# Pairing charge and covering grease: a nanobody against a CoA-binding domain

The target is a CoA-binding domain-containing protein from Gemmatimonadota. The site poses a mixed chemical problem: positively and negatively charged side chains sit close together, with nonpolar patches between them. A binder must answer each charge with its opposite and still cover the greasy surface.

Target sequence: MILDSGTITIIKEARTIAVVGCSPKSYRDSNSVARYLLEQGYGVLPINPKHDMILGVRSYPDLPTAREAEGPIAIVDIFRSSEKVLPHVKEAIEIGARLIWMQMGVAHDEAALLARSAGITVVMDRCLRIQHKELRRQRLL

Starting nanobody, the first lead: EVQLVESGGGVVQPGGSLRLSCVASRIIFRLAIMAWYRQTPGNQRDWLATIFINGGTEYADSVKGRFTVSRDNAKNTVYLQMNSLRPEDTALYYCRDRNLDYWGQGTLVTVSS

Predicted starting complex, target first:
């Protein structure tokens, strides 16, 4: 519930957020959270190998492809099941993300340890939209 | 329909400078994330620089310190100031609206003696 000041600083400074497992379906949480982040002024990059466009923006099949095409990605927000997270975390480390965010119901202790050992901040089992709204309410953004 | 028109390309000596312009029409420009790319024959377009709606910028390592992206929202224009140009900067330069994925036609920059 409470984010440390380093994490808040990353969220405040971030310009580009990749949403891994972003659905084109408006009733899915990954879609509604991505839409919220777009509305907040972030450059959102959907990561989904099955679609070329999501929410009116270009979607990429993986994080390295998005990074190559679009430049730095500060936050990687993951909507994949916990058992599928590790490859995405490895890709997030490869591209130099500052924050890896695993959404509600998503946690992977080994992946988190790997990322933290590379100097990356990790949040697990939290909704980025809920936390972002709370930070705005507190005037910390 | 959205149009992006690049200009300012030309022939310049190594070490020289050029300023590229990209004028956008039929978009809400102040809300656009704009980017510059370049392409050499037979290769994919390479990302160079992005300018965000709040004026923040990001650069590829190959151009950092030599190229500067800027915007003038009143003129619906994004600029690329290119300094200390090298022969390997020779390319067709494109601007792009990242959110809408629209591209300009490109402007040619040739760096040669």
């Amino acid at each position: 519930m409470i984010l440390d000041s380093g994490t808040i600083t990353i969220i405040k400074e971030a310009r580009t957020i990749a949403v891994v497992g972003c659905s084109p379906k408006s009733y899915r949480d990954s879609n509604s959270v991505a839409r919220y982040l777009l509305e907040q002024g972030y450059g959102v990059l959907p990561i989904n190998p099955k679609h070329d466009m999501i929410l009116g923006v270009r979607s990429y099949p993986d994080l390295p492809t998005a990074r190559e095409a679009e430049g730095p990605i500060a936050i990687v927000d993951i909507f994949r099941s916990s058992e599928k997270v590790l490859p995405h975390v490895k890709e997030a480390i490869e591209i130099g993300a500052r924050l890896i965010w695993m959404q509600m119901g998503v946690a992977h202790d080994e992946a988190a340890l790997l990322a933290r050992s590379a100097g990356i901040t990790v949040v697990m089992d939290r909704c980025l939209r809920i936390q972002h709204k709370e930070l705005r309410r507190q005037r910390l953004l | 329909e959205v149009q992006l028109v690049e200009s300012g390309g030309g022939v310049v000596q190594p070490g020289g400078s050029l300023r590229l312009s990209c004028v956008a029409s039929r978009i809400i420009f102040r809300l656009a994330i704009m980017a510059w790319y370049r392409q050499t024959p037979g290769n994919q377009r390479d990302w160079l620089a992005t300018i965000f709606i709040n004026g923040g910028t990001e650069y590829a390592d190959s151009v950092k310190g030599r190229f500067t992206v800027s915007r003038d929202n009143a003129k619906n224009t994004v600029y690329l100031q290119m300094n200390s140009l090298r022969p390997e900067d020779t390319a067709l330069y494109y601007c792009r609206d990242r959110n809408l994925d629209y591209w300009g036609q490109g402007t040619l920059v040739t760096v040669s003696s």

Numbering runs sequentially along each chain. On the target, R15, R58 and E70 supply charge, while V57, M53 and P72 offer nonpolar surface. On the binder, R96 and R98 in CDR3 form salt bridges with the target's E70, and R98 also hydrogen-bonds to T16. In CDR2, F52 lies against R15 and E58 against P72. From the framework, W47 covers E70, G71 and P72, while Y37 hydrogen-bonds to the backbone of A69.

Structures and outcomes here are all computed, not measured, so read every binding effect as a prediction.

## 1. G56W, E58W and N99L

Two replacements put tryptophan into CDR2, G56W and E58W, and a third, N99L, changes CDR3. In the G56W/E58W/N99L variant, recognition of the target is predicted to be far poorer, and the current lead stays. Before the change, the binder's G56 only grazes the target's R15, E58 rests on P72 and N99 on V57. The variant has no modelled pose worth trusting, so its new contacts cannot be read. Two bulky indoles may be too large for this space, though the trial cannot separate them from N99L.

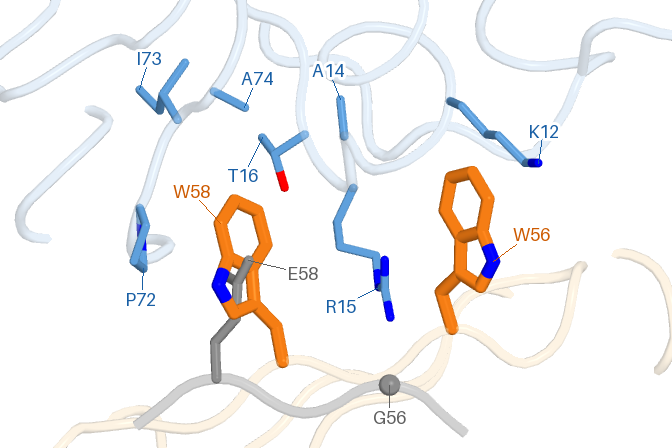
Close-up of G56W and E58W near the target's R15, T16 and P72, with old side chains gray, new ones orange and target residues blue. Only one of the repeated predictions is pictured each time, with dashes for its possible hydrogen bonds; a bond that most other predictions lack is treated as absent in the text.

## 2. T50Y and D101L

This trial pairs T50Y in CDR2 with D101L in CDR3. According to the structural model, T50Y with D101L sharply decreases binding to the target, so the lead is unchanged. In the lead, T50 lightly touches the target's E70, and D101 sits at the edge of M53 and R58. Leucine removes a negative charge beside the positive R58, a plausible cost, but the larger Y50 could be equally to blame.

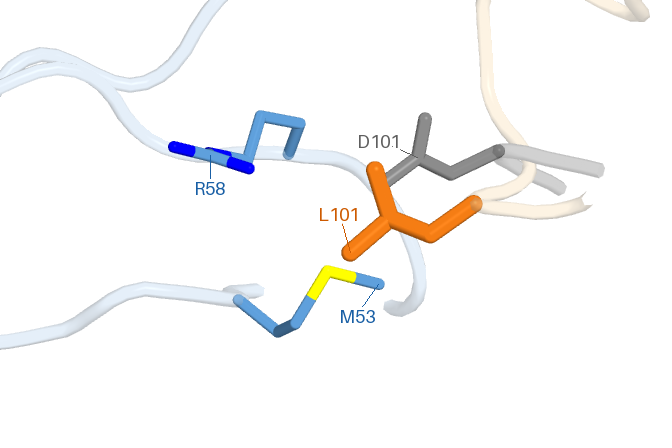
Close-up of D101L, laid onto the earlier design's pose, with the target's M53 and R58.

## 3. G56A and E58F

Both replacements fall in CDR2: G56A adds a single methyl group, and E58F trades an acid for an aromatic ring. Basically, G56A with E58F pushes predicted binding steeply downward, and the lead stands. The binder's G56 had slight contact with the target's R15, while E58 lay against P72. Phenylalanine should suit a proline, so the loss of negative charge near R15 is one possible reason; the unreliable pose leaves it open.

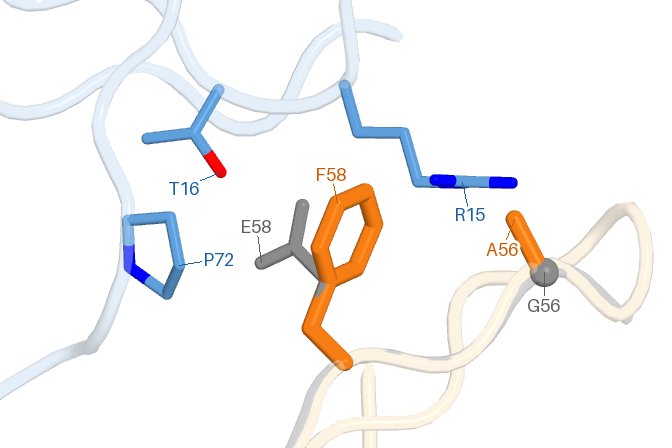
Close-up of G56A and E58F, laid onto the earlier design's pose, with the target's R15, T16 and P72.

## 4. I28D, R30A and N99Q

Here I28D and R30A alter CDR1, and N99Q lengthens a polar side chain in CDR3. In the I28D/R30A/N99Q variant, recognition of the target is predicted to be about the same, which is not enough to replace the lead. Neither CDR1 position holds a steady contact before or after. At position 99, asparagine's contact with the target's V57 gives way to light touches on L38, G56 and V57. Glutamine keeps the polar amide, which may be why little changes.

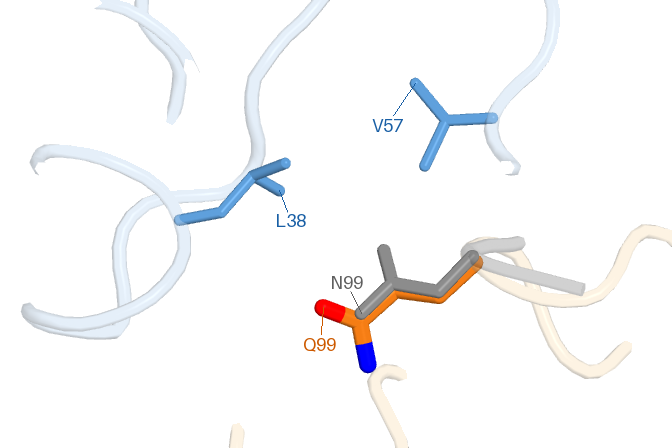
Close-up of N99Q with the target's L38 and V57.

## 5. N54K and L100M

N54K places a positive charge in CDR2, and L100M swaps one nonpolar CDR3 side chain for another. According to the structural model, N54K with L100M increases binding to the target, and this variant becomes the current lead. K54 leaves the target's R15 and lightly meets Q40 instead, while M100 touches G56 much as leucine did. The clearer gain is at an unedited position: the binder's E58 now forms a salt bridge with R15. Perhaps K54 keeps clear of R15 because like charges repel, but neither replacement can be credited alone.

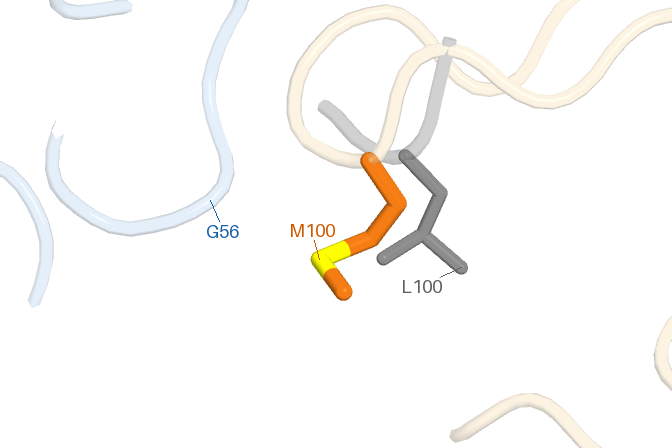
Close-up of L100M with the target's G56.

## 6. F52H and D101S

F52H replaces a CDR2 phenylalanine, and D101S removes a CDR3 acid. Basically, F52H with D101S pushes predicted binding far downward, so the lead is kept. In this lead, the binder's F52 lies against the target's R15, and D101 forms a salt bridge with R58. Serine carries no charge to hold that arginine, a likely part of the loss, although F52H was changed too.

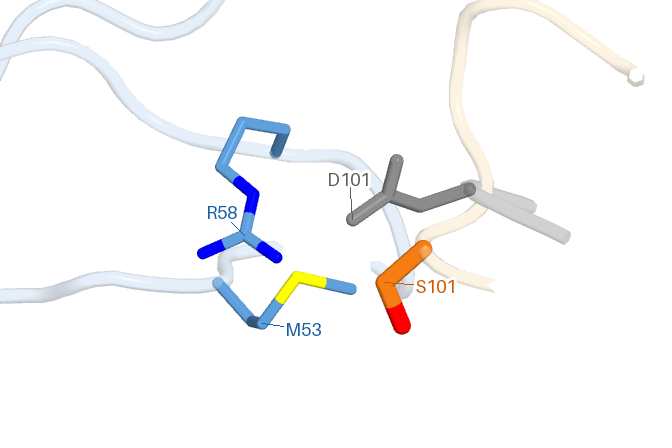
Close-up of D101S, laid onto the earlier design's pose, with the target's M53 and R58.

## 7. I33N and G56P

I33N puts a polar amide into CDR1, and G56P puts a rigid proline into CDR2. In the I33N/G56P variant, recognition of the target is predicted to be much poorer, and the lead remains. The contacts being replaced are small: the binder's I33 brushes the target's Y42 and G43, and G56 brushes R15. Such light contacts do not explain so large a fall. Proline's stiffness might disturb the loop, but that is only a guess.

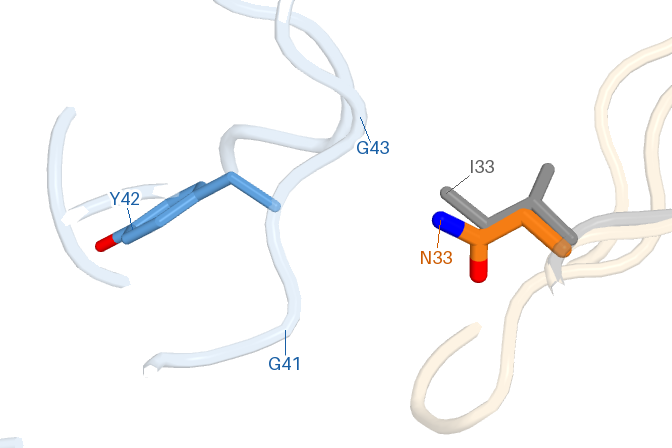
Close-up of I33N with the target's G41, Y42 and G43.

## 8. F52Y and N99F

F52Y adds a hydroxyl to the CDR2 ring, while N99F brings a new ring to CDR3. According to the structural model, F52Y with N99F greatly decreases binding to the target, leaving the lead in place. The binder's N99 had been making light contact with the target's L38, G43, G56 and V57. A phenylalanine is considerably larger and loses the polar amide, so it may not fit there. F52Y is the milder change, but it is not cleared.

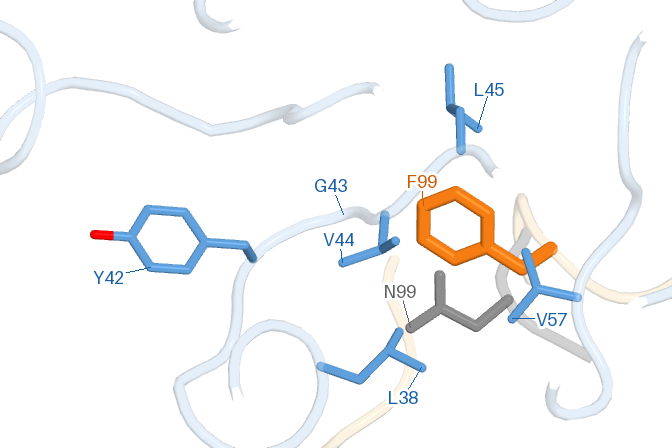
Close-up of N99F, laid onto the earlier design's pose, with the target's L38, Y42, G43, V44, L45 and V57.

## 9. R98H and D101E

Both replacements are in CDR3: R98H shortens a basic side chain, and D101E lengthens an acidic one. Basically, R98H with D101E pushes predicted binding steeply downward, and the lead holds. R98 had bonded to the target's T16 and paired with E70, while D101 paired with R58. Histidine is shorter and often uncharged, so it may answer E70 poorly. Glutamate keeps the negative charge, yet that does not rescue the pair.

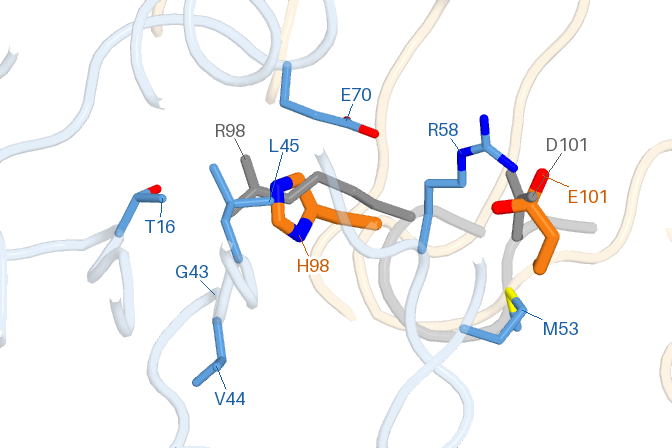
Close-up of R98H and D101E with the target's T16, M53, R58 and E70.

## 10. I53P and M100H

I53P places proline in CDR2, and M100H places a polar ring in CDR3. In the I53P/M100H variant, recognition of the target is predicted to be better, and it becomes the current lead. Yet the binder's P53 loses the slight touch that I53 had with the target's G41, and H100 meets G56 as lightly as methionine did. The contacts do not explain the gain.

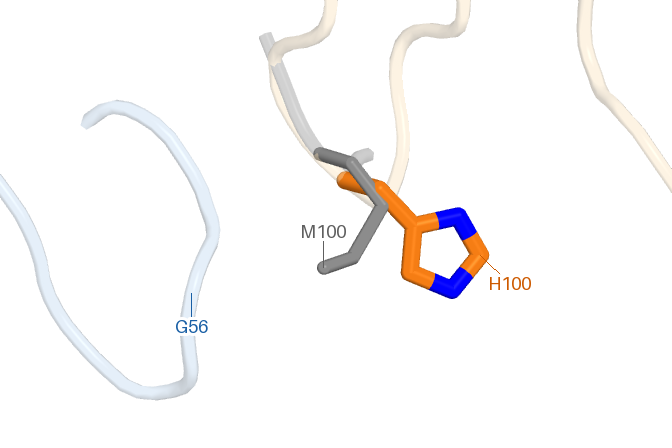
Close-up of M100H with the target's G56.

## 11. I33N and R96N

I33N returns in CDR1, now joined by R96N in CDR3. According to the structural model, I33N with R96N strongly decreases binding to the target, so the lead is unchanged. The binder's R96 had a salt bridge with the target's E70, whereas I33 only skimmed G43. Asparagine is neutral and cannot replace that charge pair, which probably matters here, though I33N may contribute.

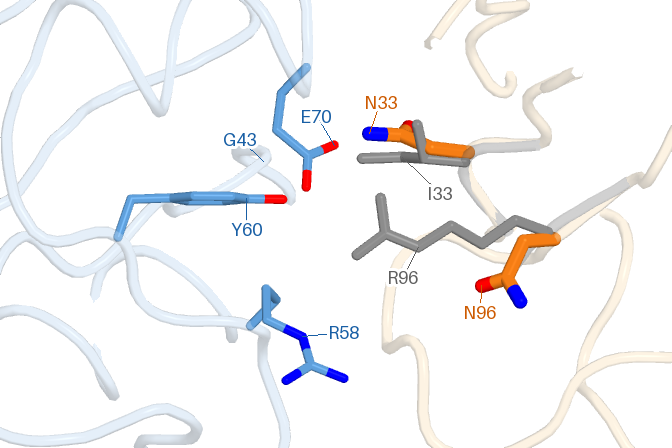
Close-up of I33N and R96N, laid onto the earlier design's pose, with the target's G43, R58, Y60 and E70.

## 12. R98K and D101L

R98K keeps a positive charge in CDR3, while D101L removes a negative one. Basically, R98K with D101L pushes predicted binding far downward, and the lead stays. R98 had hydrogen-bonded to the target's T16 and to the backbone of E70; D101 had paired with R58. Lysine has fewer hydrogen-bonding groups than arginine, and leucine has no charge for R58. Either could account for the loss.

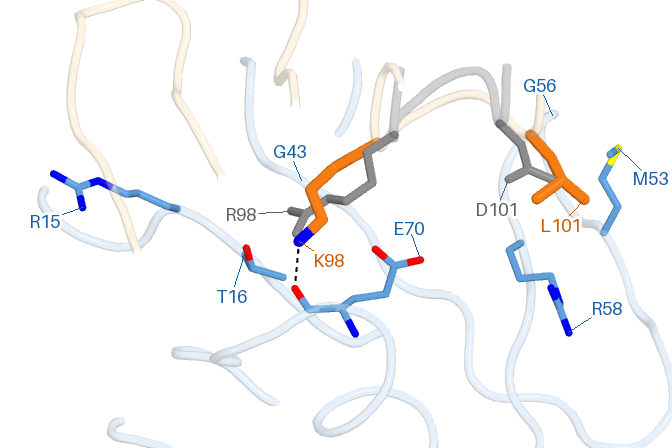
Close-up of R98K and D101L with the target's T16, M53, R58 and E70.

## 13. F52L, G56L and N99Y

F52L and G56L bring leucines to CDR2, and N99Y brings a tyrosine to CDR3. In the F52L/G56L/N99Y variant, recognition of the target is predicted to be far poorer, and the lead is retained. The binder's F52 had covered the target's R15, which G56 also grazed, while N99 lightly touched a ring of residues from L38 to V57. F52L gives up an aromatic face that can suit an arginine, and N99Y adds bulk; the trial does not tell them apart.

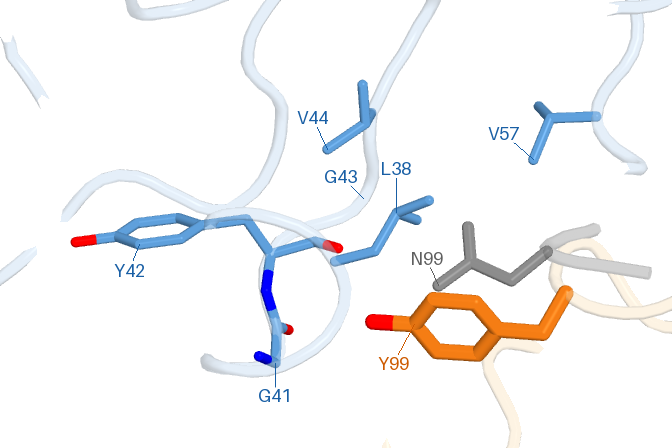
Close-up of N99Y, laid onto the earlier design's pose, with the target's L38, G41, Y42, G43, V44 and V57.

## 14. K54D, G56A and E58F

All three replacements are in CDR2: K54D reverses a charge, while G56A and E58F reappear from the third trial. According to the structural model, K54D with G56A and E58F increases binding to the target, and the variant becomes the current lead. The binder's E58 had paired with the target's R15; now D54 makes that salt bridge, A56 rests on R15, and F58 covers both R15 and P72. D54 may supply the acid that E58F removes. The background also differs from the third trial, so K54D cannot take sole credit.

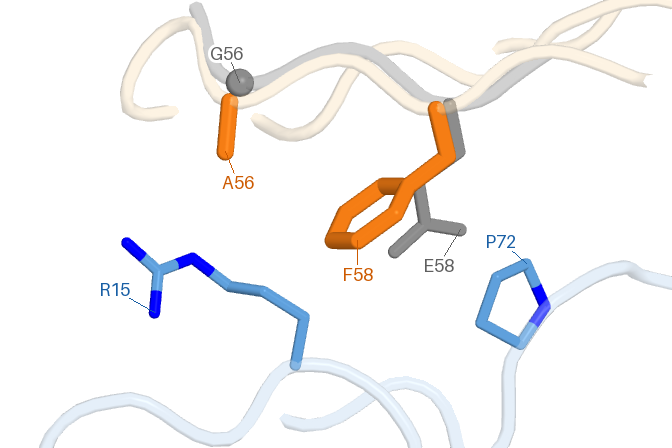
Close-up of G56A and E58F with the target's R15 and P72.

## 15. F52Q and D101V

F52Q exchanges a CDR2 ring for a polar amide, and D101V exchanges a CDR3 acid for a nonpolar side chain. Basically, F52Q with D101V pushes predicted binding steeply downward, and the lead is unchanged. The binder's F52 had lain against the target's R15, while D101 rested on M53 and paired with R58. Valine could still meet M53 but cannot balance R58's charge, a reasonable partial explanation.

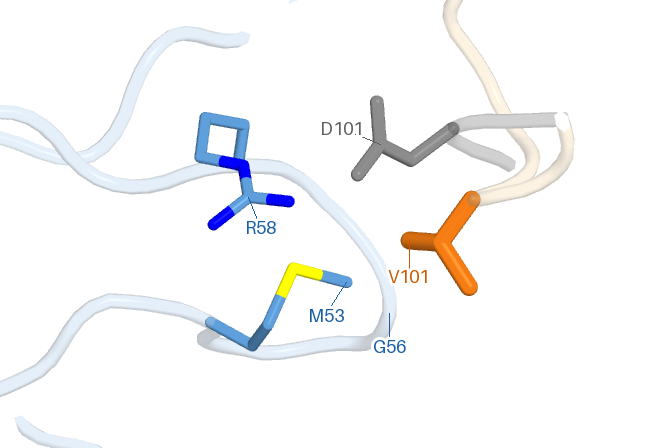
Close-up of D101V, laid onto the earlier design's pose, with the target's M53, G56 and R58.

## The best design

The overall best is the K54D/G56A/E58F variant, which also carries P53 and H100 from earlier. Its predicted improvement over the starting nanobody is large.

Final sequence: EVQLVESGGGVVQPGGSLRLSCVASRIIFRLAIMAWYRQTPGNQRDWLATIFPDGATFYADSVKGRFTVSRDNAKNTVYLQMNSLRPEDTALYYCRDRNHDYWGQGTLVTVSS

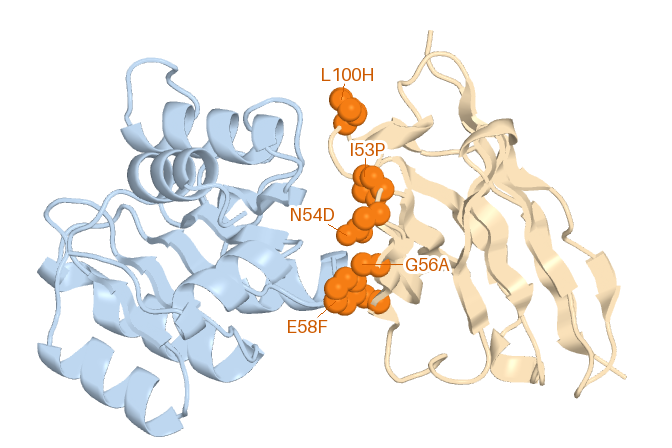
The whole final complex, with the target pale blue, the binder pale orange and the side chains that differ from the start shown as orange spheres.

## What this target wants from a binder

The predictions favor charge pairing at both ends of the site. For the target's E70, keep arginine at binder positions 96 and 98; R98 also reaches T16. For R58, keep aspartate at 101: leucine, serine, glutamate and valine all appear in failed variants, though always with another replacement.

Around R15, the predictions favor an acid beside an aromatic surface. D54 supplies the charge in the best design, with F52 and F58 alongside. Every change tried at F52 fares badly, but never alone. F58 also covers P72, next to W47, and Y37 bonds to A69 and E70. Phenylalanine at 58 appears in both a failure and a success, so its value seems to depend on its surroundings.

Avoid bulk at position 99, where leucine, phenylalanine and tyrosine all sit in failed variants while glutamine is tolerated. At position 56, alanine can work, whereas tryptophan, proline and leucine appear only in failures. Because the replacements came in groups, these are leanings to test one at a time, not settled rules.